The target was the archaeal molybdopterin synthase sulfur carrier subunit.

Target sequence: MNIKIRAFGRYKDLMGKSEIKIKLKKGKTIWDVIDLLTEKYPILEKEKRFIIVSRNHTYASLETKLQDGDVITIFPPIVSGG

Starting antibody Fv, with heavy (HC) and light (LC) chains each numbered sequentially: VH: EVQLVESGGGLVQPGGSLRLSCAASEFFSSHHLMSWVRQAPGKGLEWVSVIDSDLNSDYADSVKGRFTISRDNSKNTLYLQMNSLRAEDTGVYYCAREPAVSLKYWGQGTLVTVSS VL: DIQMTQSPSSLSASVGDRVTITCQASQDDDDNINWYQQKPGKAPKLLIFDTDSLQTGVPSRFSASGSGTDFTFTISSLQPEDIATYYCHQNGDDSQTFGQGTRLEIK

Predicted complex (target, then binder):
């Protein structure tokens, strides 16, 4: 499966990129995306419990199974206009 | 720290059966894939089987129909039922845990010898 | 199934040498490539995942790169503790295949 990951806010700065493409096997979940990101970018390990995730513009649980072409967006928990 | 411990290996005659177990010393995430990988004496690594969190499984062609992988998430245990064993199945069998893309955690292996 | 052809099958090098191991896939499935180190009598140890990402705790002298069918693993300055067999690993939906291994010795 080909998955696109988009990073917002401080996660973009911590990763040094706003977007990466990854390939995951069938049966993988959003949790596997978070595992991969924290393994590739160890500075994100402290954020692991707080990362807010959307799948294709909708908030999604970590147990959600991925589908080919999914766009997974991560953002920090403090995203408010006030 | 994650430790994986295989057991159930031994000497068996061709046509016989063995059941391998792999126990985790700590809770492992149920979303991880679990695999068996084997290595014949003096040879390289060969992937054998994989099982996901929904119990969907896949097998190398060399073992399809003879081997069955299973997992019990409540016991943190992975199994490999090996039937109709052949001399070429001889080797060290490792269990491994796959968090994202790689076999990150490995046990130390259990030896299976298939010999007359 | 995809075959992974690893080169060389064995090599000897001196401490401080740059060591390069290659792995070639029989076809391009755009799959993840991982690299493992195995010392005699021990289980394999993950060094590099997702083609070029270094596993936590692995020394920076190890690196890897590649794309398509051609992948390269490098030890920039060989150390005595790097004596081992090294395996590439293609991990995809259609196949999960290891290279045949490269046995590395110190001269």
């Amino acid at each position: 499966m080909n998955i696109k990951i988009r990073a917002f806010g401080r996660y973009k700065d911590l990763m040094g990129k706003s977007e990466i493409k990854i390939k995951l096997k069938k049966g993988k979940t959003i949790w596997d995306v978070i595992d991969l990101l924290t393994e590739k970018y160890p500075i994100l390990e402290k954020e692991k419990r707080f990362i807010i995730v959307s799948r294709n513009h909708t908030y999604a649980s970590l147990e959600t199974k991925l589908q080919d072409g999914d766009v997974i967006t991560i953002f920090p928990p403090i995203v408010s206009g006030g | 720290e994650v430790q994986l411990v295989e057991s159930g290996g031994g000497l068996v005659q061709p046509g016989g059966s063995l059941r391998l177990s792999c126990a985790a010393s700590e809770f492992f995430s149920s979303h991880h894939l679990m695999s068996w990988v084997r290595q014949a004496p003096g040879k390289g690594l060969e992937w054998v089987s994989v099982i996901d969190s929904d119990l969907n499984s896949d097998y190398a062609d060399s073992v399809k129909g003879r081997f069955t992988i299973s997992r019990d998430n409540s016991k943190n245990t992975l199994y490999l039922q090996m039937n109709s064993l052949r001399a070429e199945d001889t080797g060290v069998y490792y269990c491994a845990r796959e968090p994202a893309v790689s076999l990150k955690y490995w046990g130390q292996g259990t030896l299976v010898t298939v010999s007359s | 199934d995809i075959q992974m052809t690893q080169s060389p099958s064995s090599l000897s090098a001196s401490v401080g040498d740059r060591v390069t191991i290659t792995c070639q896939a029989s076809q391009d499935d755009d799959d993840n490539i991982n690299w493992y180190q195995q010392k005699p009598g021990k289980a394999p140890k993950l060094l590099i995942f997702d083609t070029d990402s270094l596993q936590t705790g692995v020394p920076s002298r190890f690196s890897a790169s590649g794309s398509g069918t051609d992948f390269t693993f490098t030890i920039s300055s060989l150390q005595p503790e790097d004596i081992a067999t090294y395996y590439c690993h293609q991990n995809g939906d259609d196949s999960q295949t290891f290279g045949q291994g490269t046995r590395l010795e110190i001269k």

All structures and outcomes were computed predictions, and none was confirmed by experiment.

The first variant carried LC Asp29Arg, in CDR-L1, where the aspartate had formed a backbone hydrogen bond with target Lys23. Compared with the parent sequence, it produced looser predicted binding. The arginine only grazed Lys23, and LC Asn32 lost its hydrogen bond to that lysine's backbone. A positive charge probably suited this lysine-rich stretch less well than a negative one.

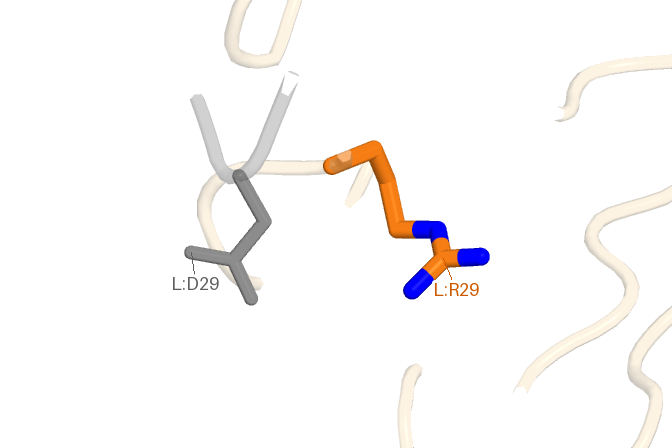
LC Asp29Arg, with the old side chain gray and the new one orange; target residues, blue in other close-ups, are too distant to appear. Dashes in these pictures mark polar contacts in a single prediction; the text goes by what most predictions agree on, which may be fewer bonds.

LC Ser53Arg + Asp93Glu changed a CDR-L2 serine that hydrogen-bonded to target Lys40 and a CDR-L3 aspartate that lay against target Lys25 and bonded to the Lys26 backbone. The modelled complex showed severely impaired binding. No reliable binding geometry emerged, so the new contacts were unknown. Arginine may have repelled Lys40, but the two effects could not be separated.

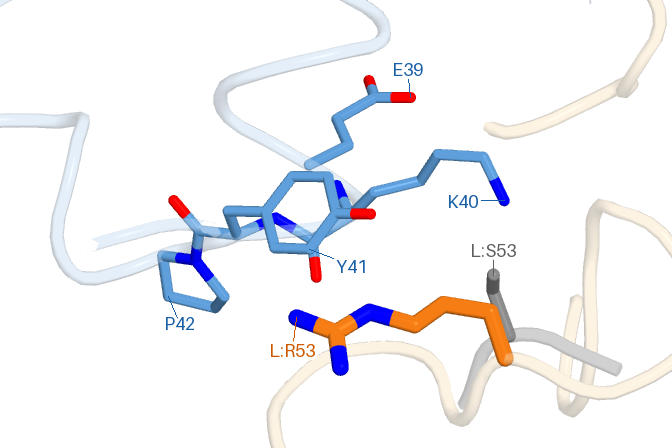
LC Ser53Arg, overlaid on the parent's pose, near target Glu39, Lys40, Tyr41 and Pro42.

HC Pro99Val replaced a CDR-H3 proline that only brushed target Lys28, Asp32, Asp35 and Glu39. This variant was predicted to bind more strongly and became the parent sequence. Valine rested against Asp35 on the target helix, and this closer fit apparently outweighed two losses: the backbone hydrogen bond between HC Glu98 and target Lys28, and the salt bridge between LC Asp31 and target Lys23.

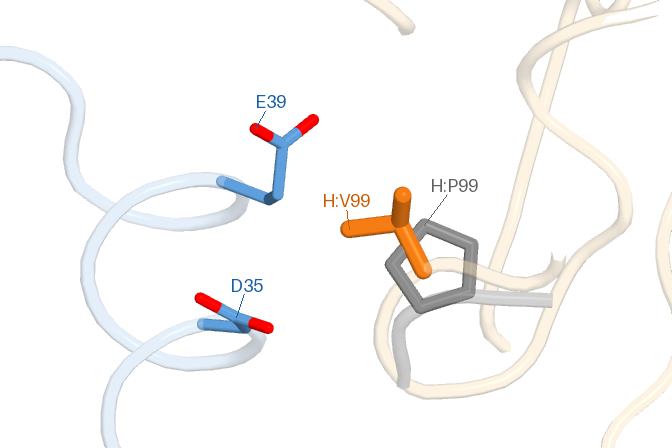
HC Pro99Val beside target Asp35 and Glu39.

HC His31Tyr altered a CDR-H1 histidine that lay against target Trp31 and hydrogen-bonded to target Asp35. With it installed, the antibody was a far inferior binder in the prediction. Tyrosine still met Trp31 and bonded to target Glu63, but the link to Asp35 was gone. Histidine's smaller ring, with its hydrogen-bonding nitrogens, seemed better able to serve Trp31 and Asp35 together.

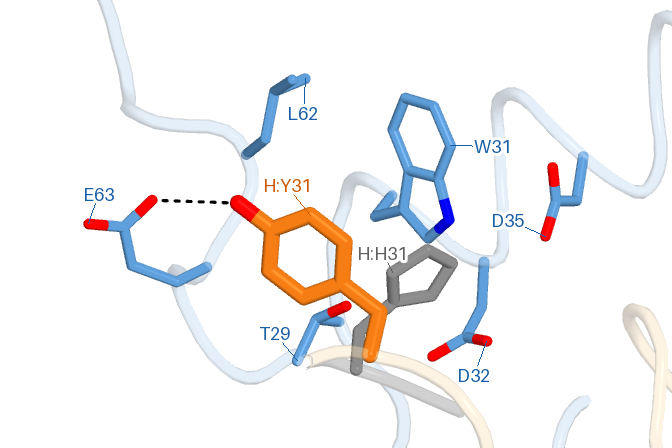
HC His31Tyr among target Trp31, Asp35 and Glu63.

In LC Asn32Gly + Phe49Tyr, the asparagine had been in marginal contact with target Lys23 and Leu24, while the framework phenylalanine had covered target Leu36, Glu39 and Lys40. The pair was a computed loss for binding. Tyrosine kept that packing and added hydrogen bonds to the Glu39 and Lys40 backbone, whereas glycine made no lasting contact. Glycine may have loosened CDR-L1, though neither substitution was tried alone.

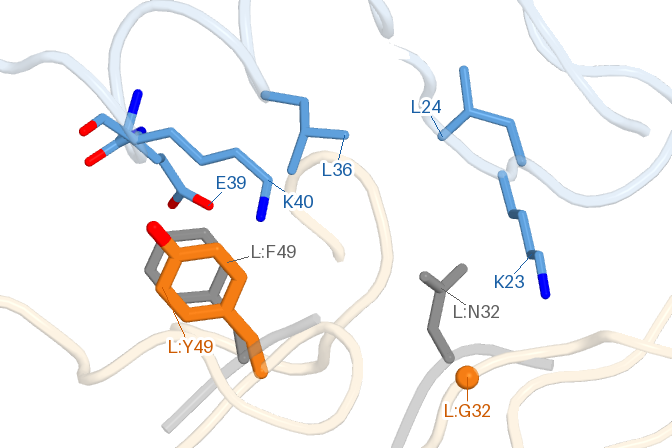
LC Asn32Gly + Phe49Tyr with target Lys23, Leu24, Leu36, Glu39 and Lys40.

HC His32Asn + Leu33Asp changed a CDR-H1 histidine bonded to target Asp35 and a leucine that skimmed target Lys25 and Lys28. In their presence, predicted binding appeared enhanced, and both were carried forward. Asn32 made only faint contact with Asp35, but Asp33 formed salt bridges to both lysines. A carboxylate plausibly matched this positive loop better than leucine, although the gain belonged to the pair.

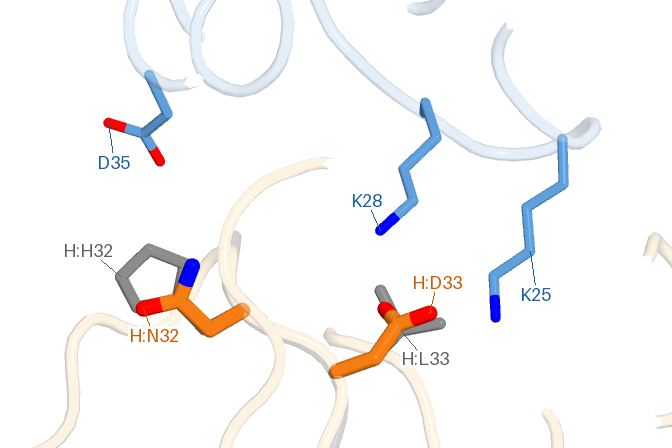
HC His32Asn + Leu33Asp facing target Lys25, Lys28 and Asp35.

LC Asp31Asn + Gly92Thr involved two residues at the fringe of the interface, near target Lys23 and Lys25 respectively. Relative to the parent sequence, they gave looser modelled binding. Both replacements stayed just as peripheral, so the contacts did not explain the decline.

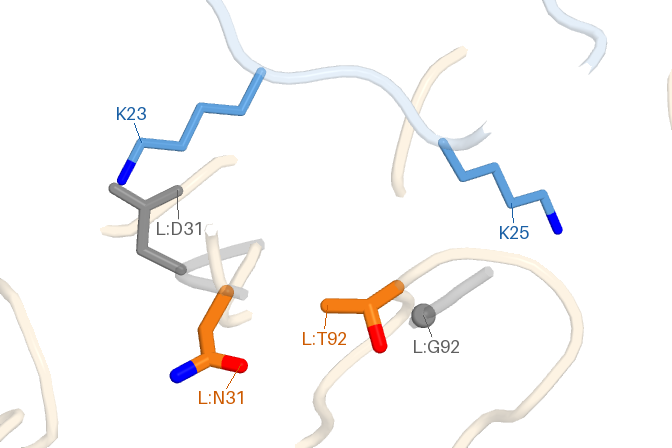
LC Asp31Asn + Gly92Thr near target Lys23 and Lys25.

LC Asp31Phe + Asn32Pro replaced the same peripheral aspartate and its neighbor, which in this parent hydrogen-bonded to the backbone of target Lys23. The complex showed improved predicted binding, and this variant became the parent sequence. Phe31 lay against Lys23 and Lys25, and Pro32 against Lys23. LC Asp29 regained its backbone hydrogen bond to Lys23, while LC Asp50 shifted its packing from target Lys40 to Leu36. Lysine has a long hydrocarbon stem beneath its charge, and the two rings probably benefited from covering it. Proline may also have stiffened the loop.

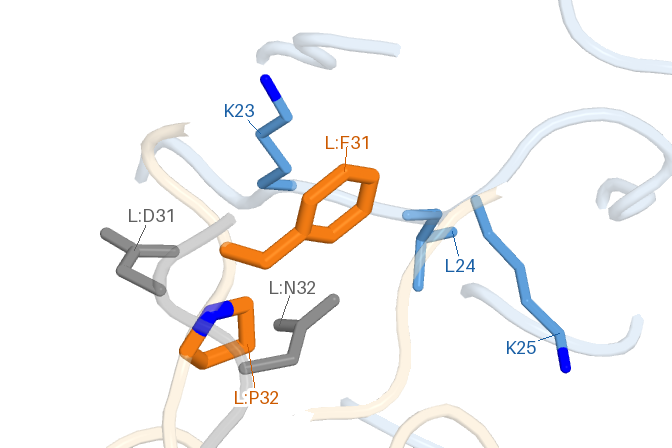
LC Asp31Phe + Asn32Pro beside target Lys23, Leu24 and Lys25.

HC Asn32Tyr removed an asparagine that by then hydrogen-bonded to target Asp35. The variant was predicted to bind about as strongly as before, and the parent sequence was kept. Tyrosine hardly reached Asp35, suggesting that this hydrogen bond contributed little, unlike the one from HC His31.

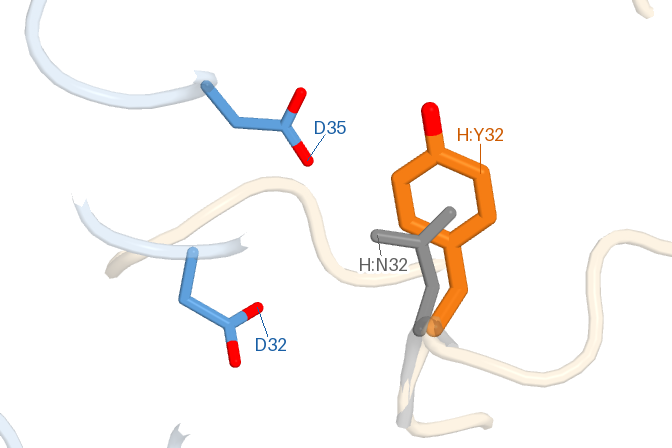
HC Asn32Tyr near target Asp32 and Asp35.

HC Leu55Gly + LC Asp29Thr combined a CDR-H2 position lacking stable target contact with the aspartate bonded to target Lys23. With these installed, the antibody was expected to be an inferior binder. Neither new residue engaged the target, and LC Asp30 and Phe31 both stopped packing against Lys23. As with arginine, replacing Asp29 seemed to disturb CDR-L1's hold on that lysine, though the glycine could also have contributed.

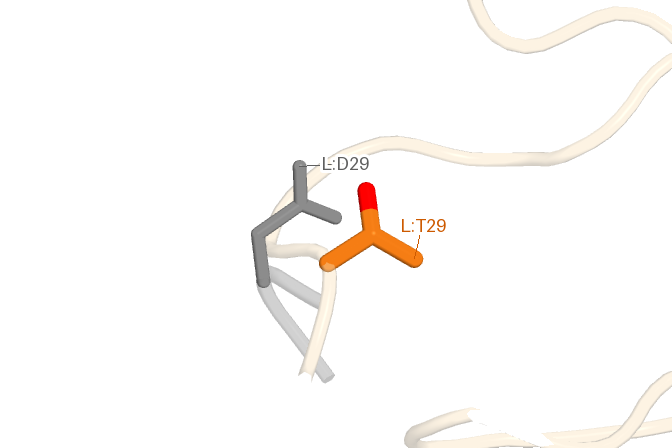
LC Asp29Thr, with no target residue near enough to be drawn.

HC Glu98Ala + LC Asp30Glu changed a CDR-H3 glutamate salt-bridged to target Lys25 and Lys28 and a CDR-L1 aspartate resting on target Lys23. The pair made essentially no computed difference to binding and was not kept. Ala98 lost hold of the target, HC Ala100 lost its Lys28 and Asp35 contacts, and LC Asn91 no longer packed against Lys25. The longer Glu30, however, formed a salt bridge with Lys23 and a hydrogen bond with target Asn2. Gains and losses may have cancelled, with HC Asp33 still available to balance the loop's lysines.

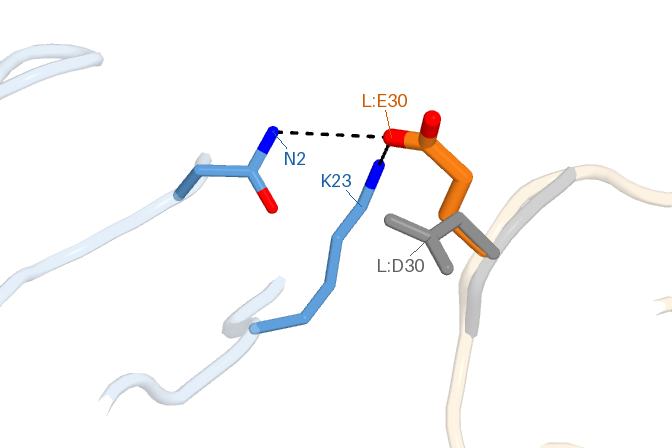
LC Asp30Glu with target Asn2 and Lys23.

HC His31Phe + Asp33Glu replaced the histidine contacting target Trp31 and Asp35 and the aspartate bridging target Lys25 and Lys28. Predicted binding appeared diminished. Like tyrosine, phenylalanine met Trp31 and Glu63 but offered Asp35 no hydrogen bond, and Glu33 bridged only Lys25. LC Asp50 and Asp93 also lost packing against target Leu36 and Lys25, respectively. The earlier tyrosine result made the loss of histidine a likely contributor.

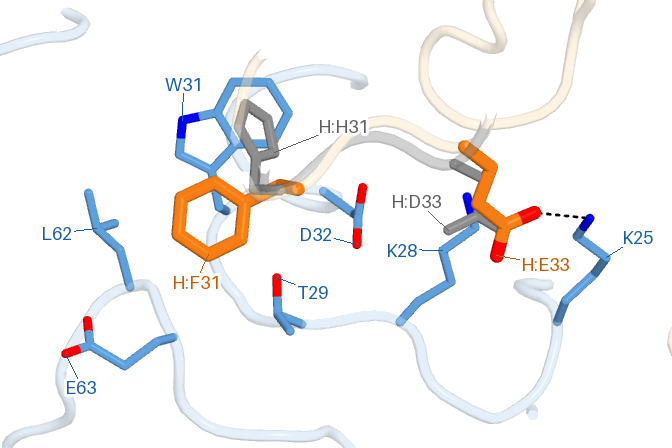
HC His31Phe + Asp33Glu among target Lys25, Lys28, Trp31 and Glu63.

HC Ala100Gly altered a CDR-H3 alanine that nestled against target Asp35 and Leu36 and made a backbone hydrogen bond with target Lys28. Against the parent sequence, it produced looser predicted binding. Glycine only skirted target Leu24 and Leu36, HC Val101 lost Leu36, and HC Glu98 lost its salt bridge to Lys28. New contacts from LC Asp30 to Lys23 and LC Phe31 to Leu24 did not compensate. The alanine methyl probably both filled space and steadied the loop.

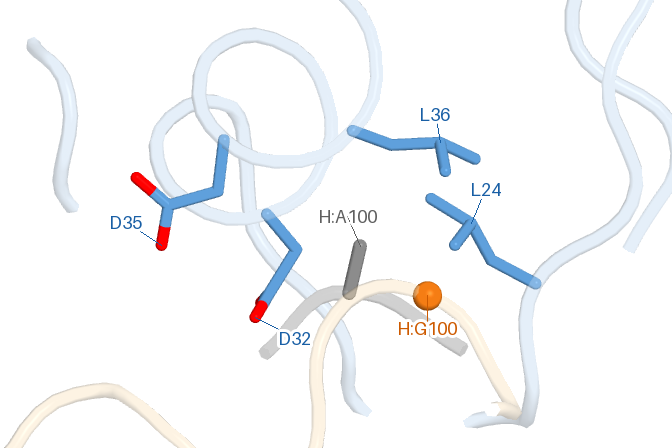
HC Ala100Gly near target Leu24, Asp32, Asp35 and Leu36.

HC Asp33Gly + Asp58His changed the aspartate paired with target Lys25 and Lys28 and a CDR-H2 residue with no consistent target contact. The modelled complex showed roughly unchanged binding, so the parent sequence stayed. Neither replacement held the target. The Asp33 salt bridges thus seemed dispensable here, perhaps because HC Glu98 served the same lysines. The earlier gain from His32Asn + Leu33Asp therefore need not have come from those bridges alone.

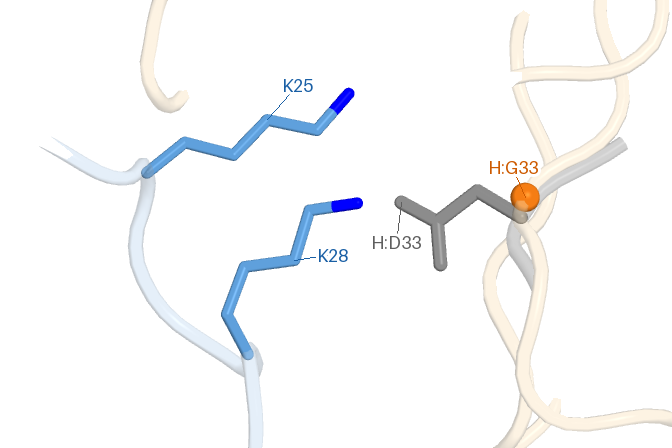
HC Asp33Gly near target Lys25 and Lys28.

LC Phe31Tyr + Asp93Leu replaced the ring lying on target Lys23 and Lys25 and the aspartate that contacted target Lys25 and Lys26 and bonded to the latter's backbone. This variant was predicted to bind more weakly. Tyrosine preserved the ring's contacts, while leucine scarcely met Lys25 and lost Lys26. Position 93 was the likelier cause, though it was not isolated.

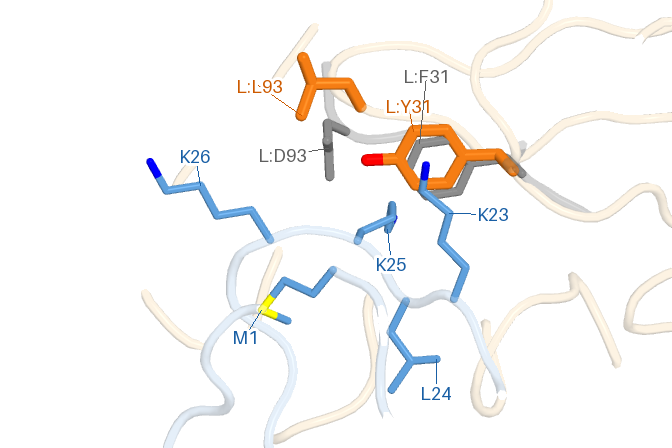
LC Phe31Tyr + Asp93Leu with target Lys23, Lys25 and Lys26.

The best design combined HC His32Asn + Leu33Asp + Pro99Val with LC Asp31Phe + Asn32Pro. It had a confidently modelled interface and was predicted to bind far better than the starting antibody.

Final sequence: VH: EVQLVESGGGLVQPGGSLRLSCAASEFFSSHNDMSWVRQAPGKGLEWVSVIDSDLNSDYADSVKGRFTISRDNSKNTLYLQMNSLRAEDTGVYYCAREVAVSLKYWGQGTLVTVSS VL: DIQMTQSPSSLSASVGDRVTITCQASQDDDFPINWYQQKPGKAPKLLIFDTDSLQTGVPSRFSASGSGTDFTFTISSLQPEDIATYYCHQNGDDSQTFGQGTRLEIK

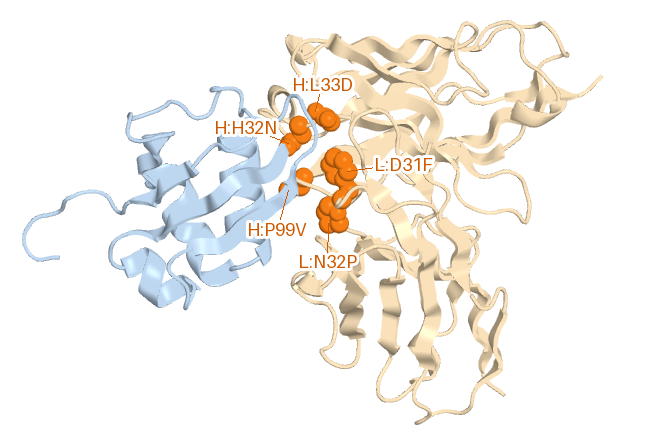
The whole final complex, with the target pale blue, the binder pale orange and side chains differing from the start as orange spheres.

Overall, the predictions favored meeting target Lys23, Lys25, Lys26 and Lys28 with both negative charge and nonpolar packing. That meant aspartates at LC 29 and 93, phenylalanine and proline together at LC 31 and 32, and an acid at HC 33 or 98, each of which proved replaceable in a double substitution while the other remained. Along the target helix, they favored histidine at HC 31 for Trp31 and Asp35, and compact hydrophobic residues, Val99 and Ala100, in CDR-H3. HC Val101 and LC Phe49 covered target Leu36, while HC Lys104, LC Asp50 and HC Asp54 paired with target Glu39, Lys40 and Lys65, respectively, although these contacts were never tested individually. The predictions argued against arginine near the target's lysines, larger aromatic rings at HC 31 and glycine at HC 100, and extra hydrogen bonds did not by themselves ensure a better design.